# Shaping a minibinder against a Phaeobacter chemotaxis protein

The target is a chemotaxis protein from Phaeobacter, or possibly one domain of it: MNMQSAPPPKGHTISDLCDVSRAEMKRLQEQVQVLEDTVLTIFERGTPPTREERQSLQDFDLVVQTLAAMVKFYDELRKLAADTGGINLEDSSAVVTLHKLRDRLRDPASAAQE

The starting design is an 81-residue minibinder: SEEERQRERRELLKRHLEKILPWLERNAEGNENGRRAIALTREALDLMAAGASKVDVPMVVAKAILAAADWVDDAKREAAQ

Predicted structure:
Amino acid sequence: MNMQSAPPPKGHTISDLCDVSRAEMKRLQEQVQVLEDTVLTIFERGTPPTREERQSLQDFDLVVQTLAAMVKFYDELRKLAADTGGINLEDSSAVVTLHKLRDRLRDPASAAQE
Amino acid sequence: SEEERQRERRELLKRHLEKILPWLERNAEGNENGRRAIALTREALDLMAAGASKVDVPMVVAKAILAAADWVDDAKREAAQ
Repeated sequence: MNMQSAPPPKGHTISDLCDVSRAEMKRLQEQVQVLEDTVLTIFERGTPPTREERQSLQDFDLVVQTLAAMVKFYDELRKLAADTGGINLEDSSAVVTLHKLRDRLRDPASAAQE
Repeated sequence: SEEERQRERRELLKRHLEKILPWLERNAEGNENGRRAIALTREALDLMAAGASKVDVPMVVAKAILAAADWVDDAKREAAQ
């Protein structure tokens, strides 16, 4: 019936979404593994953390910020999917204020290489 | 296996926390940062007992270590007076 109507504007695929999501979850997993390794090293050594180790532990804020940003990203993605039936990573990531994260979410081709 | 490695790392962390907690309770209770370290160490053990995600436990342990480091700094400052 509607085979002759213009297709909806192209967005991204489910595969694109999975690629950027997987890459970010893997990055978070690796960051948490580094944190756990640092903690175990400090315990096994039995001395206070070094200045470098303290900085590394304090940098954990980025993990928290990334998790919060991903929640916002998925909330926008859900809204756009409900409105249009499609996926648009550029529009969904517009709410993400972490510039490097936003850039990665907008680049599924690079995420697919990871 | 990766699953076995993850269990071993979590169990090792649990043993360290269980070992350090009584020592913190005996030695750090009189200092505000020490009390924070105690509370965070207990929270980490509670999360592990509840089956909390791998992210929650290291996050709480990192805060506990930073609080304990602050307590040690306080103790050094007092000793220098």

The site is mostly helical. Target V32, L35, V39, L40, I42, F43, L57 and F60 form a hydrophobic surface, which target P49 extends into a loop. Around it lie charged target residues, including E36, D37 and R54.

The binder meets this surface with two helices. Helix 1 covers target L40 and F43 and pairs binder R9 with target E36 and D37. Helix 3 runs from binder V55, beside target V32, to binder D70 and D73, which form salt bridges with target R54.

All structures and outcomes here are computed predictions, untested by experiment. Each round edits the binder and compares the variant with the incumbent, the best design so far.

## Helix 3 and the edges of helix 1

Round 1. Which direction does affinity for the target move with A62→G/L66→E/A69→V?

Prediction: Sharply downward. In the incumbent, binder A62 rests against target L35 and L57, binder L66 against target R54, L57 and Q58, and binder A69 against target P49. The variant cannot be placed reliably on the target. Glycine may loosen the helix, glutamate removes hydrophobic surface and valine adds a branch, but their effects cannot be separated.

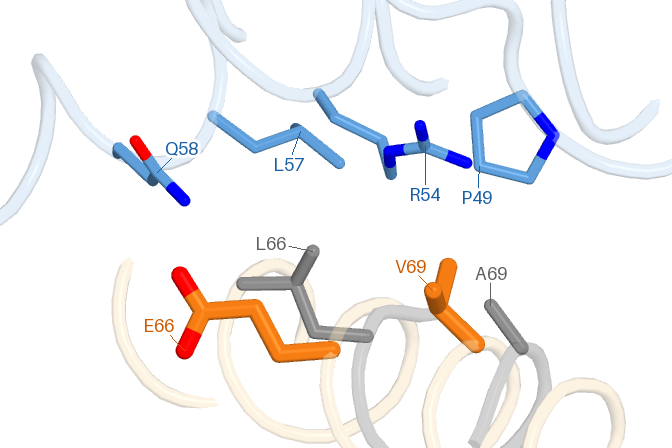
L66→E and A69→V near target P49, R54, L57 and Q58, with old side chains gray, new ones orange and target residues blue. Here and below, any dashes link polar atoms that lie close in one sampled model; only those that persist from model to model count as bonds in the text.

Round 2. Is the A69→T variant worth pursuing for binding?

Prediction: No, it is expected to bind worse. Alanine fits against target P49, whereas threonine leaves the binding arrangement uncertain. Threonine branches right beside the backbone, which may suit neither the helix nor its approach to the target's loop.

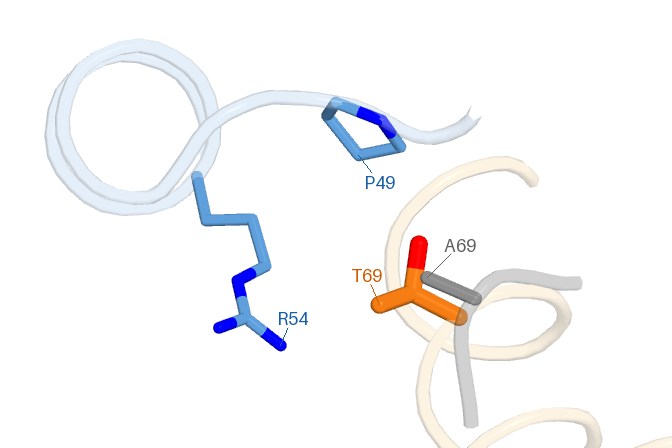
A69→T beside target P49 and R54.

Round 3. If R10→F were the only difference from the incumbent, would binding remain the same?

Prediction: No, it would be expected to decrease. Binder R10, on helix 1, only grazes target E36, and the phenylalanine variant has no dependable placement. So marginal a contact does not explain the loss.

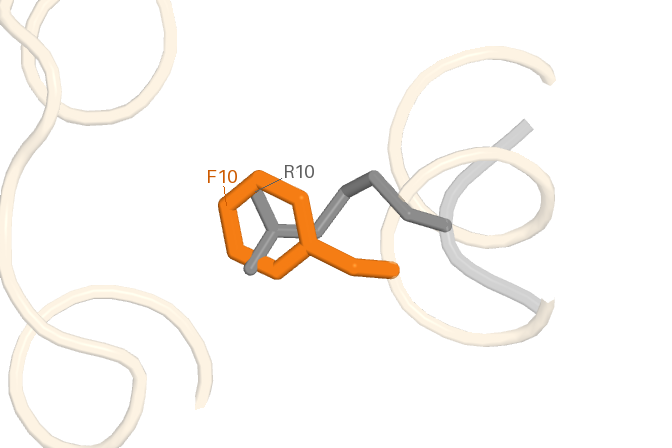
R10→F, with no target residue near enough to be drawn.

Round 4. What would you expect I20→S/V55→L/L66→F to do to the strength of binding?

Prediction: Probably weaken it greatly. Binder I20 brushes target F43 from helix 1, while on helix 3 binder V55 meets target V32 and binder L66 lies across target R54, L57 and Q58. No trustworthy complex emerges after the edits. Lost hydrophobic surface on one helix or added bulk on the other could be responsible.

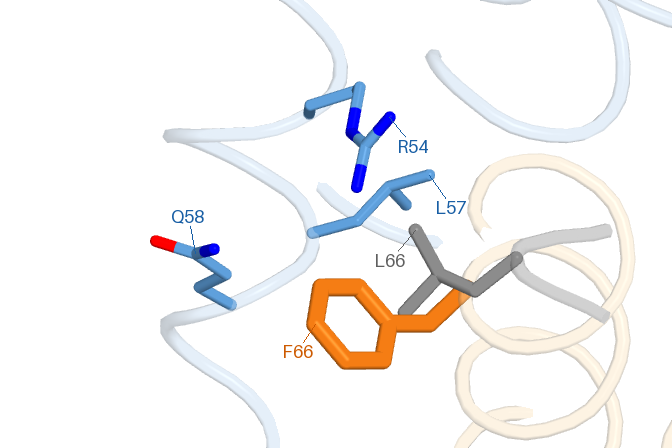
L66→F beside target R54, L57 and Q58.

Round 5. E2→T/A62→W/D73→Q: good idea or bad idea for binding?

Prediction: Bad idea; modelled binding drops steeply. Binder E2 hardly reaches target Q33, so the other edits are likelier causes. Tryptophan needs far more room than alanine occupies against target L35 and L57, and glutamine lacks the charge for a salt bridge with target R54. The new contacts are too uncertain to settle the matter.

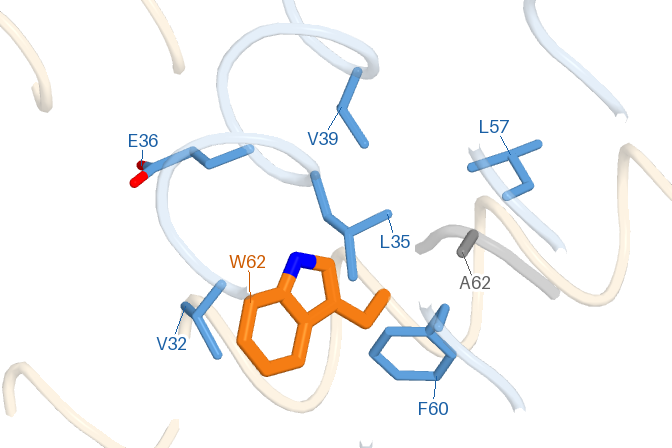
A62→W among target V32, L35, E36, V39, L57 and F60.

Round 6. Would H16→L/P58→M/L66→Y compromise the binder's hold on the target?

Prediction: Yes, a weaker hold is expected. The edits alter binder H16 against target F43, binder P58 against target V32 and L35, and binder L66 beside target L57. The variant finds no clear position on the target. An aromatic ring at binder position 66 recurs from round 4, which is suggestive but not isolated. The starting design remains the incumbent.

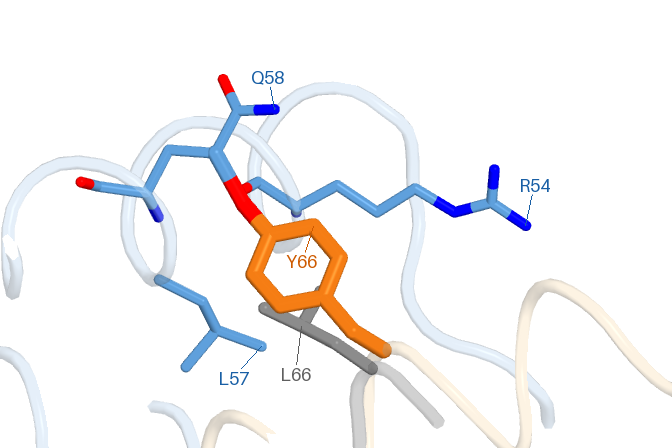
L66→Y beside target R54, L57 and Q58.

## Around target F43 and E36

Round 7. Which way does affinity move with I20→F?

Prediction: Strongly upward. Where isoleucine only skims target F43, phenylalanine settles against it. The larger, flat side chain plausibly closes a gap and lets two aromatic rings meet, adding to the cover from binder L13, H16 and L17. I20→F is carried forward in the new incumbent.

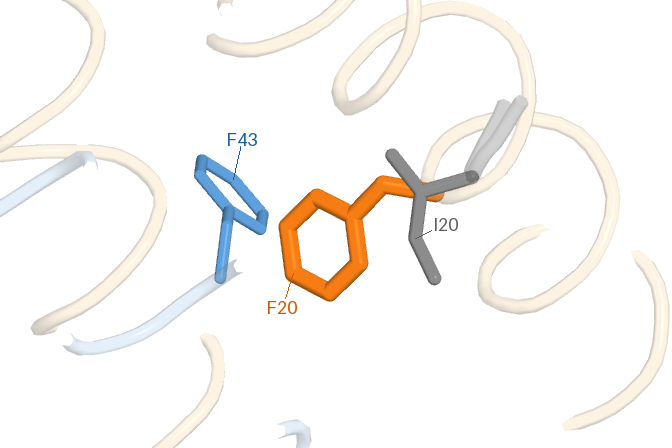
I20→F beside target F43.

Round 8. Is H16→Y/V55→S/P58→R worth pursuing for binding?

Prediction: No, it binds far worse in the model. Tyrosine keeps histidine's contacts with target F43 and E44 and adds target L40, while arginine forms a salt bridge with target E36. However, binder positions 55 and 58 both leave target V32, with serine just brushing target F60, and binder positions 58 and 62 both leave target L35. The lost hydrophobic packing seems to outweigh the new contacts.

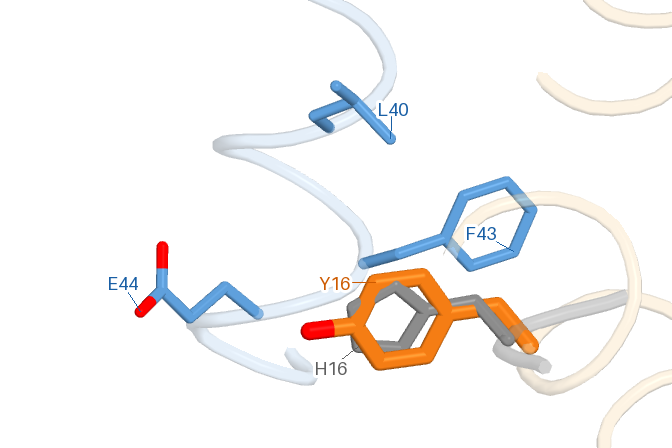
H16→Y beside target L40, F43 and E44.

Round 9. If I65→E were the only change to the incumbent, would binding remain the same?

Prediction: Yes, it would stay about the same. Binder I65, in the middle of the helix 3 contact face, touches target V39, I42, F43, P49 and L57. Glutamate keeps only target F43. Binder P58 and A62 also lose target L35, and binder V61 loses target F43, though binder M59 gains target V63. The contacts do not explain why this costs so little. The incumbent keeps isoleucine.

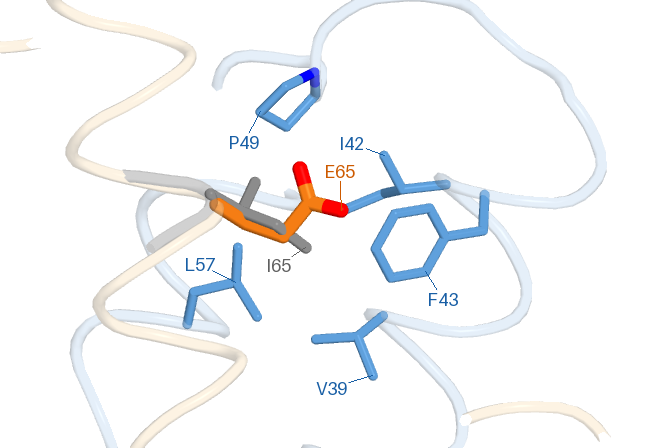
I65→E among target V39, I42, F43, P49 and L57.

Round 10. What, if anything, would L17→W/F20→E/A69→Y do to binding strength?

Prediction: Probably weaken it severely. Binder L17 and F20 both lean on target F43, and binder A69 on target P49; the variant yields no reliable complex. Given round 7, trading the ring at binder position 20 for a charge is a likely cause, although either bulky newcomer could contribute.

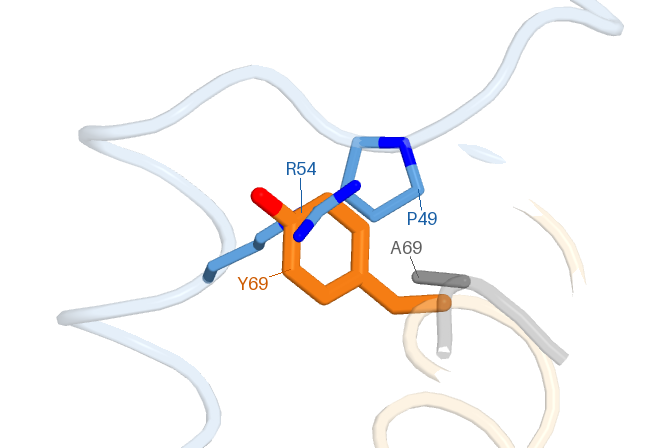
A69→Y near target P49 and R54, with the variant laid onto the earlier design's pose.

Round 11. P58→N: good idea or bad idea for binding?

Prediction: Good idea; computed affinity rises. Asparagine keeps proline's contacts with target L35 and E36 but gives up target V32. Binder K54 now lies against target V32 and E36, while binder A62 loses target L35. Proline cannot donate a backbone hydrogen bond, so replacing it may let helix 3 seat better, a benefit that companion edits could have masked in rounds 6 and 8. P58→N joins I20→F in the incumbent.

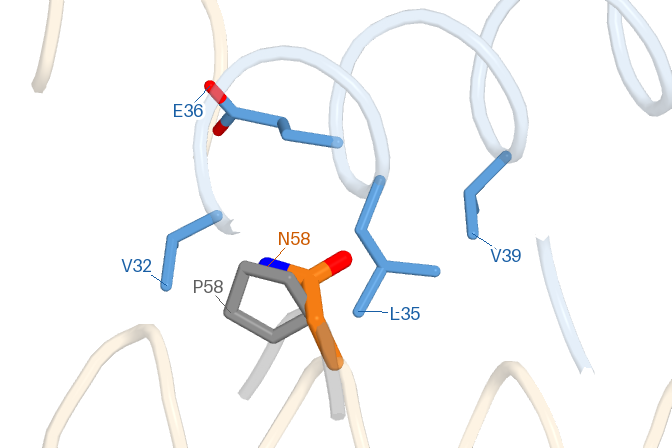
P58→N beside target V32, L35, E36 and V39.

Round 12. Would H16→S loosen the binder's hold?

Prediction: Unlikely; the modelled hold stays about the same. Serine retains histidine's contact with target F43 but not with target E44, and binder R9 gains packing against target E36. With other side chains surrounding target F43, the histidine ring appears dispensable. The edit is not kept.

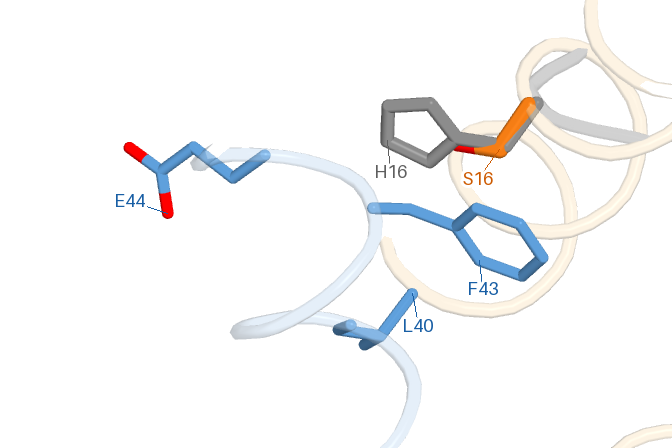
H16→S beside target L40, F43 and E44.

## The face toward target P49, R54 and L57

Round 13. In which direction does L17→Y/K54→N/A69→D move affinity?

Prediction: Far downward. Tyrosine still meets target F43. Aspartate stays against target P49 and, along with binder D70, gains a salt bridge to target R54. Asparagine, however, gives up lysine's packing against target V32 and E36 and its salt bridge to the latter, leaving only a faint touch.

Helix 1 suffers too: binder L13, H16 and F20 lose target L40, E44 and F43, respectively. The missing lysine, a disturbance from tyrosine, or both may account for the drop.

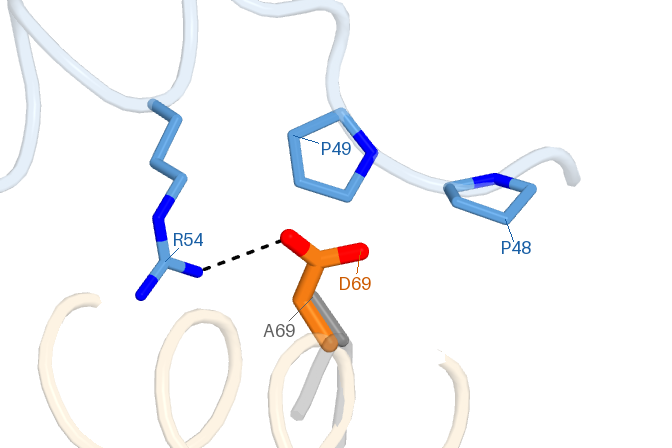
A69→D near target P48, P49 and R54.

Round 14. Is the I65→L variant worth pursuing?

Prediction: Not for binding, which is computed to be about unchanged. Leucine preserves the contacts with target V39, I42, F43 and L57, losing only target P49. A hydrophobic side chain of the same size apparently does much the same job, and binder I65 stays.

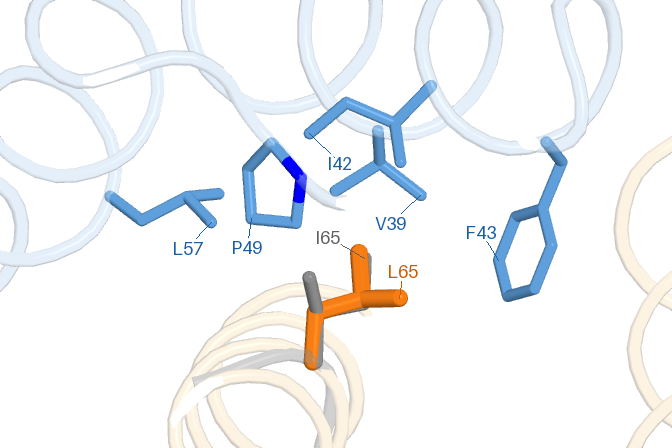
I65→L among target V39, I42, F43, P49 and L57.

Round 15. If F20→L/L66→F/A79→R were all that differed from the incumbent, would binding remain the same?

Prediction: No, it would be expected to fall a long way. Binder A79 has no lasting contact with the target, and the variant's own contacts cannot be assigned with confidence. Leucine removes the ring that meets target F43, while phenylalanine may crowd target R54, L57 and Q58. Either could do the damage.

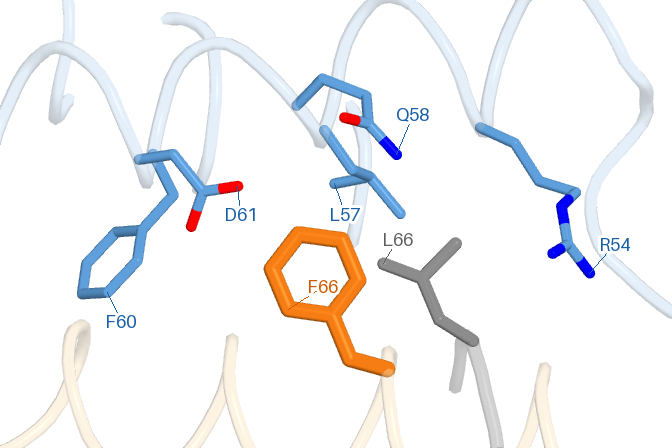
L66→F near target R54, L57, Q58, F60 and D61.

Round 16. What would you expect A69→D alone to do to binding?

Prediction: Probably nothing. Aspartate keeps alanine's contact with target P49. It and binder D70 gain salt bridges to target R54 as binder D73 loses its own, so the arginine seems merely to change partners. The edit is not kept.

This result points toward the other edits as the trouble in round 13. It also suggests that threonine's problem in round 2 is its branching rather than its polarity.

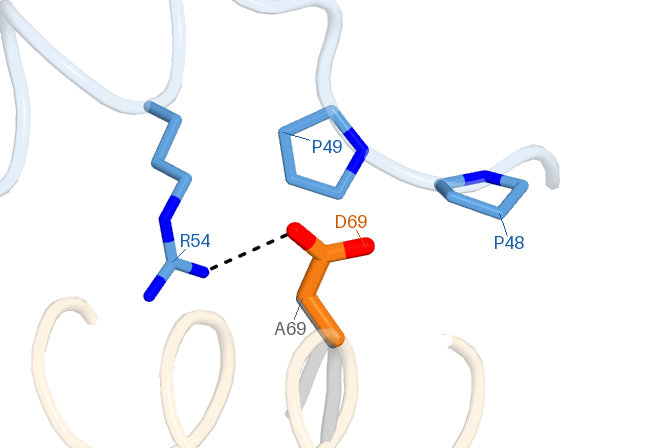
A69→D beside target P48, P49 and R54.

## The face toward target L35 and F60

Round 17. A62→L: good idea or bad idea for binding?

Prediction: Bad idea; expected binding drops sharply. In the incumbent, alanine touches target L57. Leucine also reaches target L35 and F60, but binder I65 loses target L57 and binder L66 loses target Q58. The larger side chain probably acts as a wedge, gaining contacts at its neighbours' expense. That reading also fits the tryptophan in round 5.

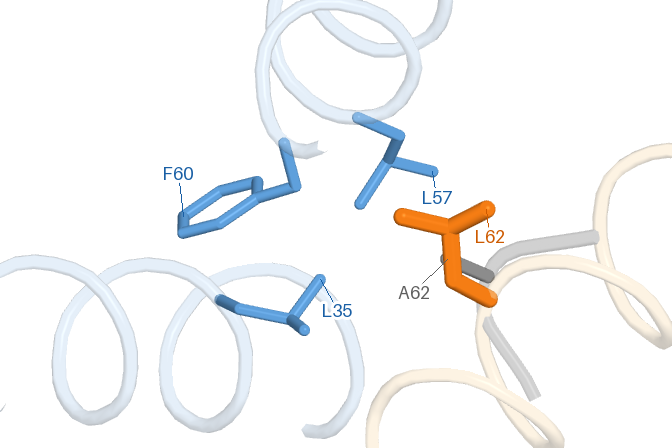
A62→L among target L35, L57 and F60.

Round 18. Would F20→Y/N58→L/M59→S compromise the hold on the target?

Prediction: Unlikely; the modelled hold tightens. Tyrosine keeps a ring against target F43, and leucine takes over asparagine's contacts with target L35 and E36. Serine retains methionine's contact with target F60 but not with target V64. Binder R9 shifts its packing from target L40 to target E36, and binder V55 leaves target V32.

Leucine favors helices and should suit target L35, but no edit can be credited alone. All three pass into the incumbent.

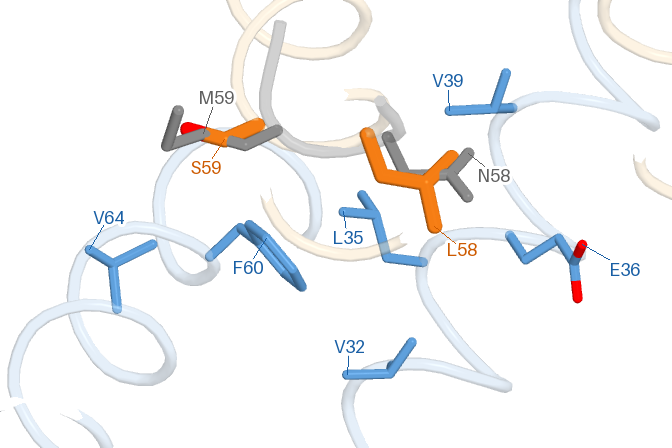
N58→L and M59→S near target V32, L35, E36, V39, F60 and V64.

Round 19. Which direction does affinity move with K63→R?

Prediction: Nowhere; it roughly stays put. The lysine on helix 3 only grazes target D61, and arginine makes no persistent contact. Exchanging one positive side chain for another at the rim seems to matter little, and the edit is not kept.

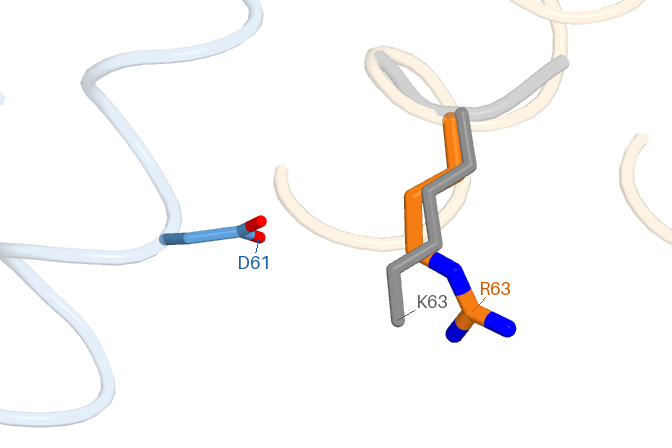
K63→R near target D61.

## The whole interface

The best design overall is the round 18 variant, predicted to bind far better than the start. It differs from the start by I20→Y/P58→L/M59→S: SEEERQRERRELLKRHLEKYLPWLERNAEGNENGRRAIALTREALDLMAAGASKVDVLSVVAKAILAAADWVDDAKREAAQ

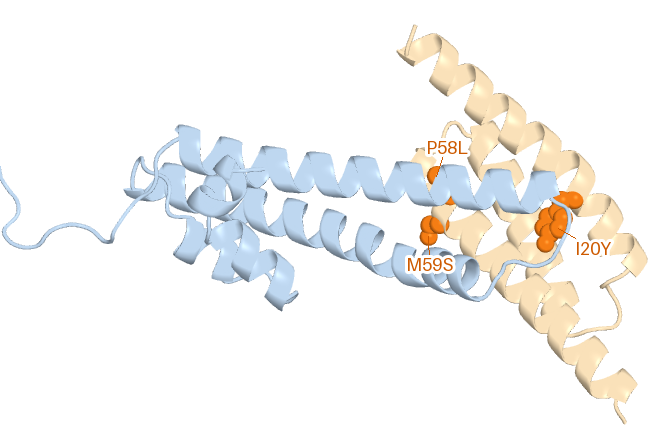
The final complex, with the target pale blue, the binder pale orange and side chains that differ from the start as orange spheres.

On helix 1, the predictions favor an aromatic ring at binder position 20 against target F43, backed by binder L12, L13 and L17 over target L40 and F43. On helix 3, they favor asparagine over proline at position 58 near target L35, or leucine in the company of binder Y20 and S59. They also favor a small alanine at position 62 against target L57.

Binder V61, I65 and L66 complete the hydrophobic face, although position 65 is surprisingly tolerant. At the edges, binder R9 and K54 supply positive charge for target E36, and binder D73 pairs with target R54. Added salt bridges bring no predicted gain in the variants tried.

The predictions argue against bulk at binder position 62, threonine at 69 and phenylalanine at 10. Less firmly, because those edits always come with others, they discourage replacing binder L17, K54 or L66. Above all, they favor side chains that fit the target while leaving their neighbours' packing largely intact.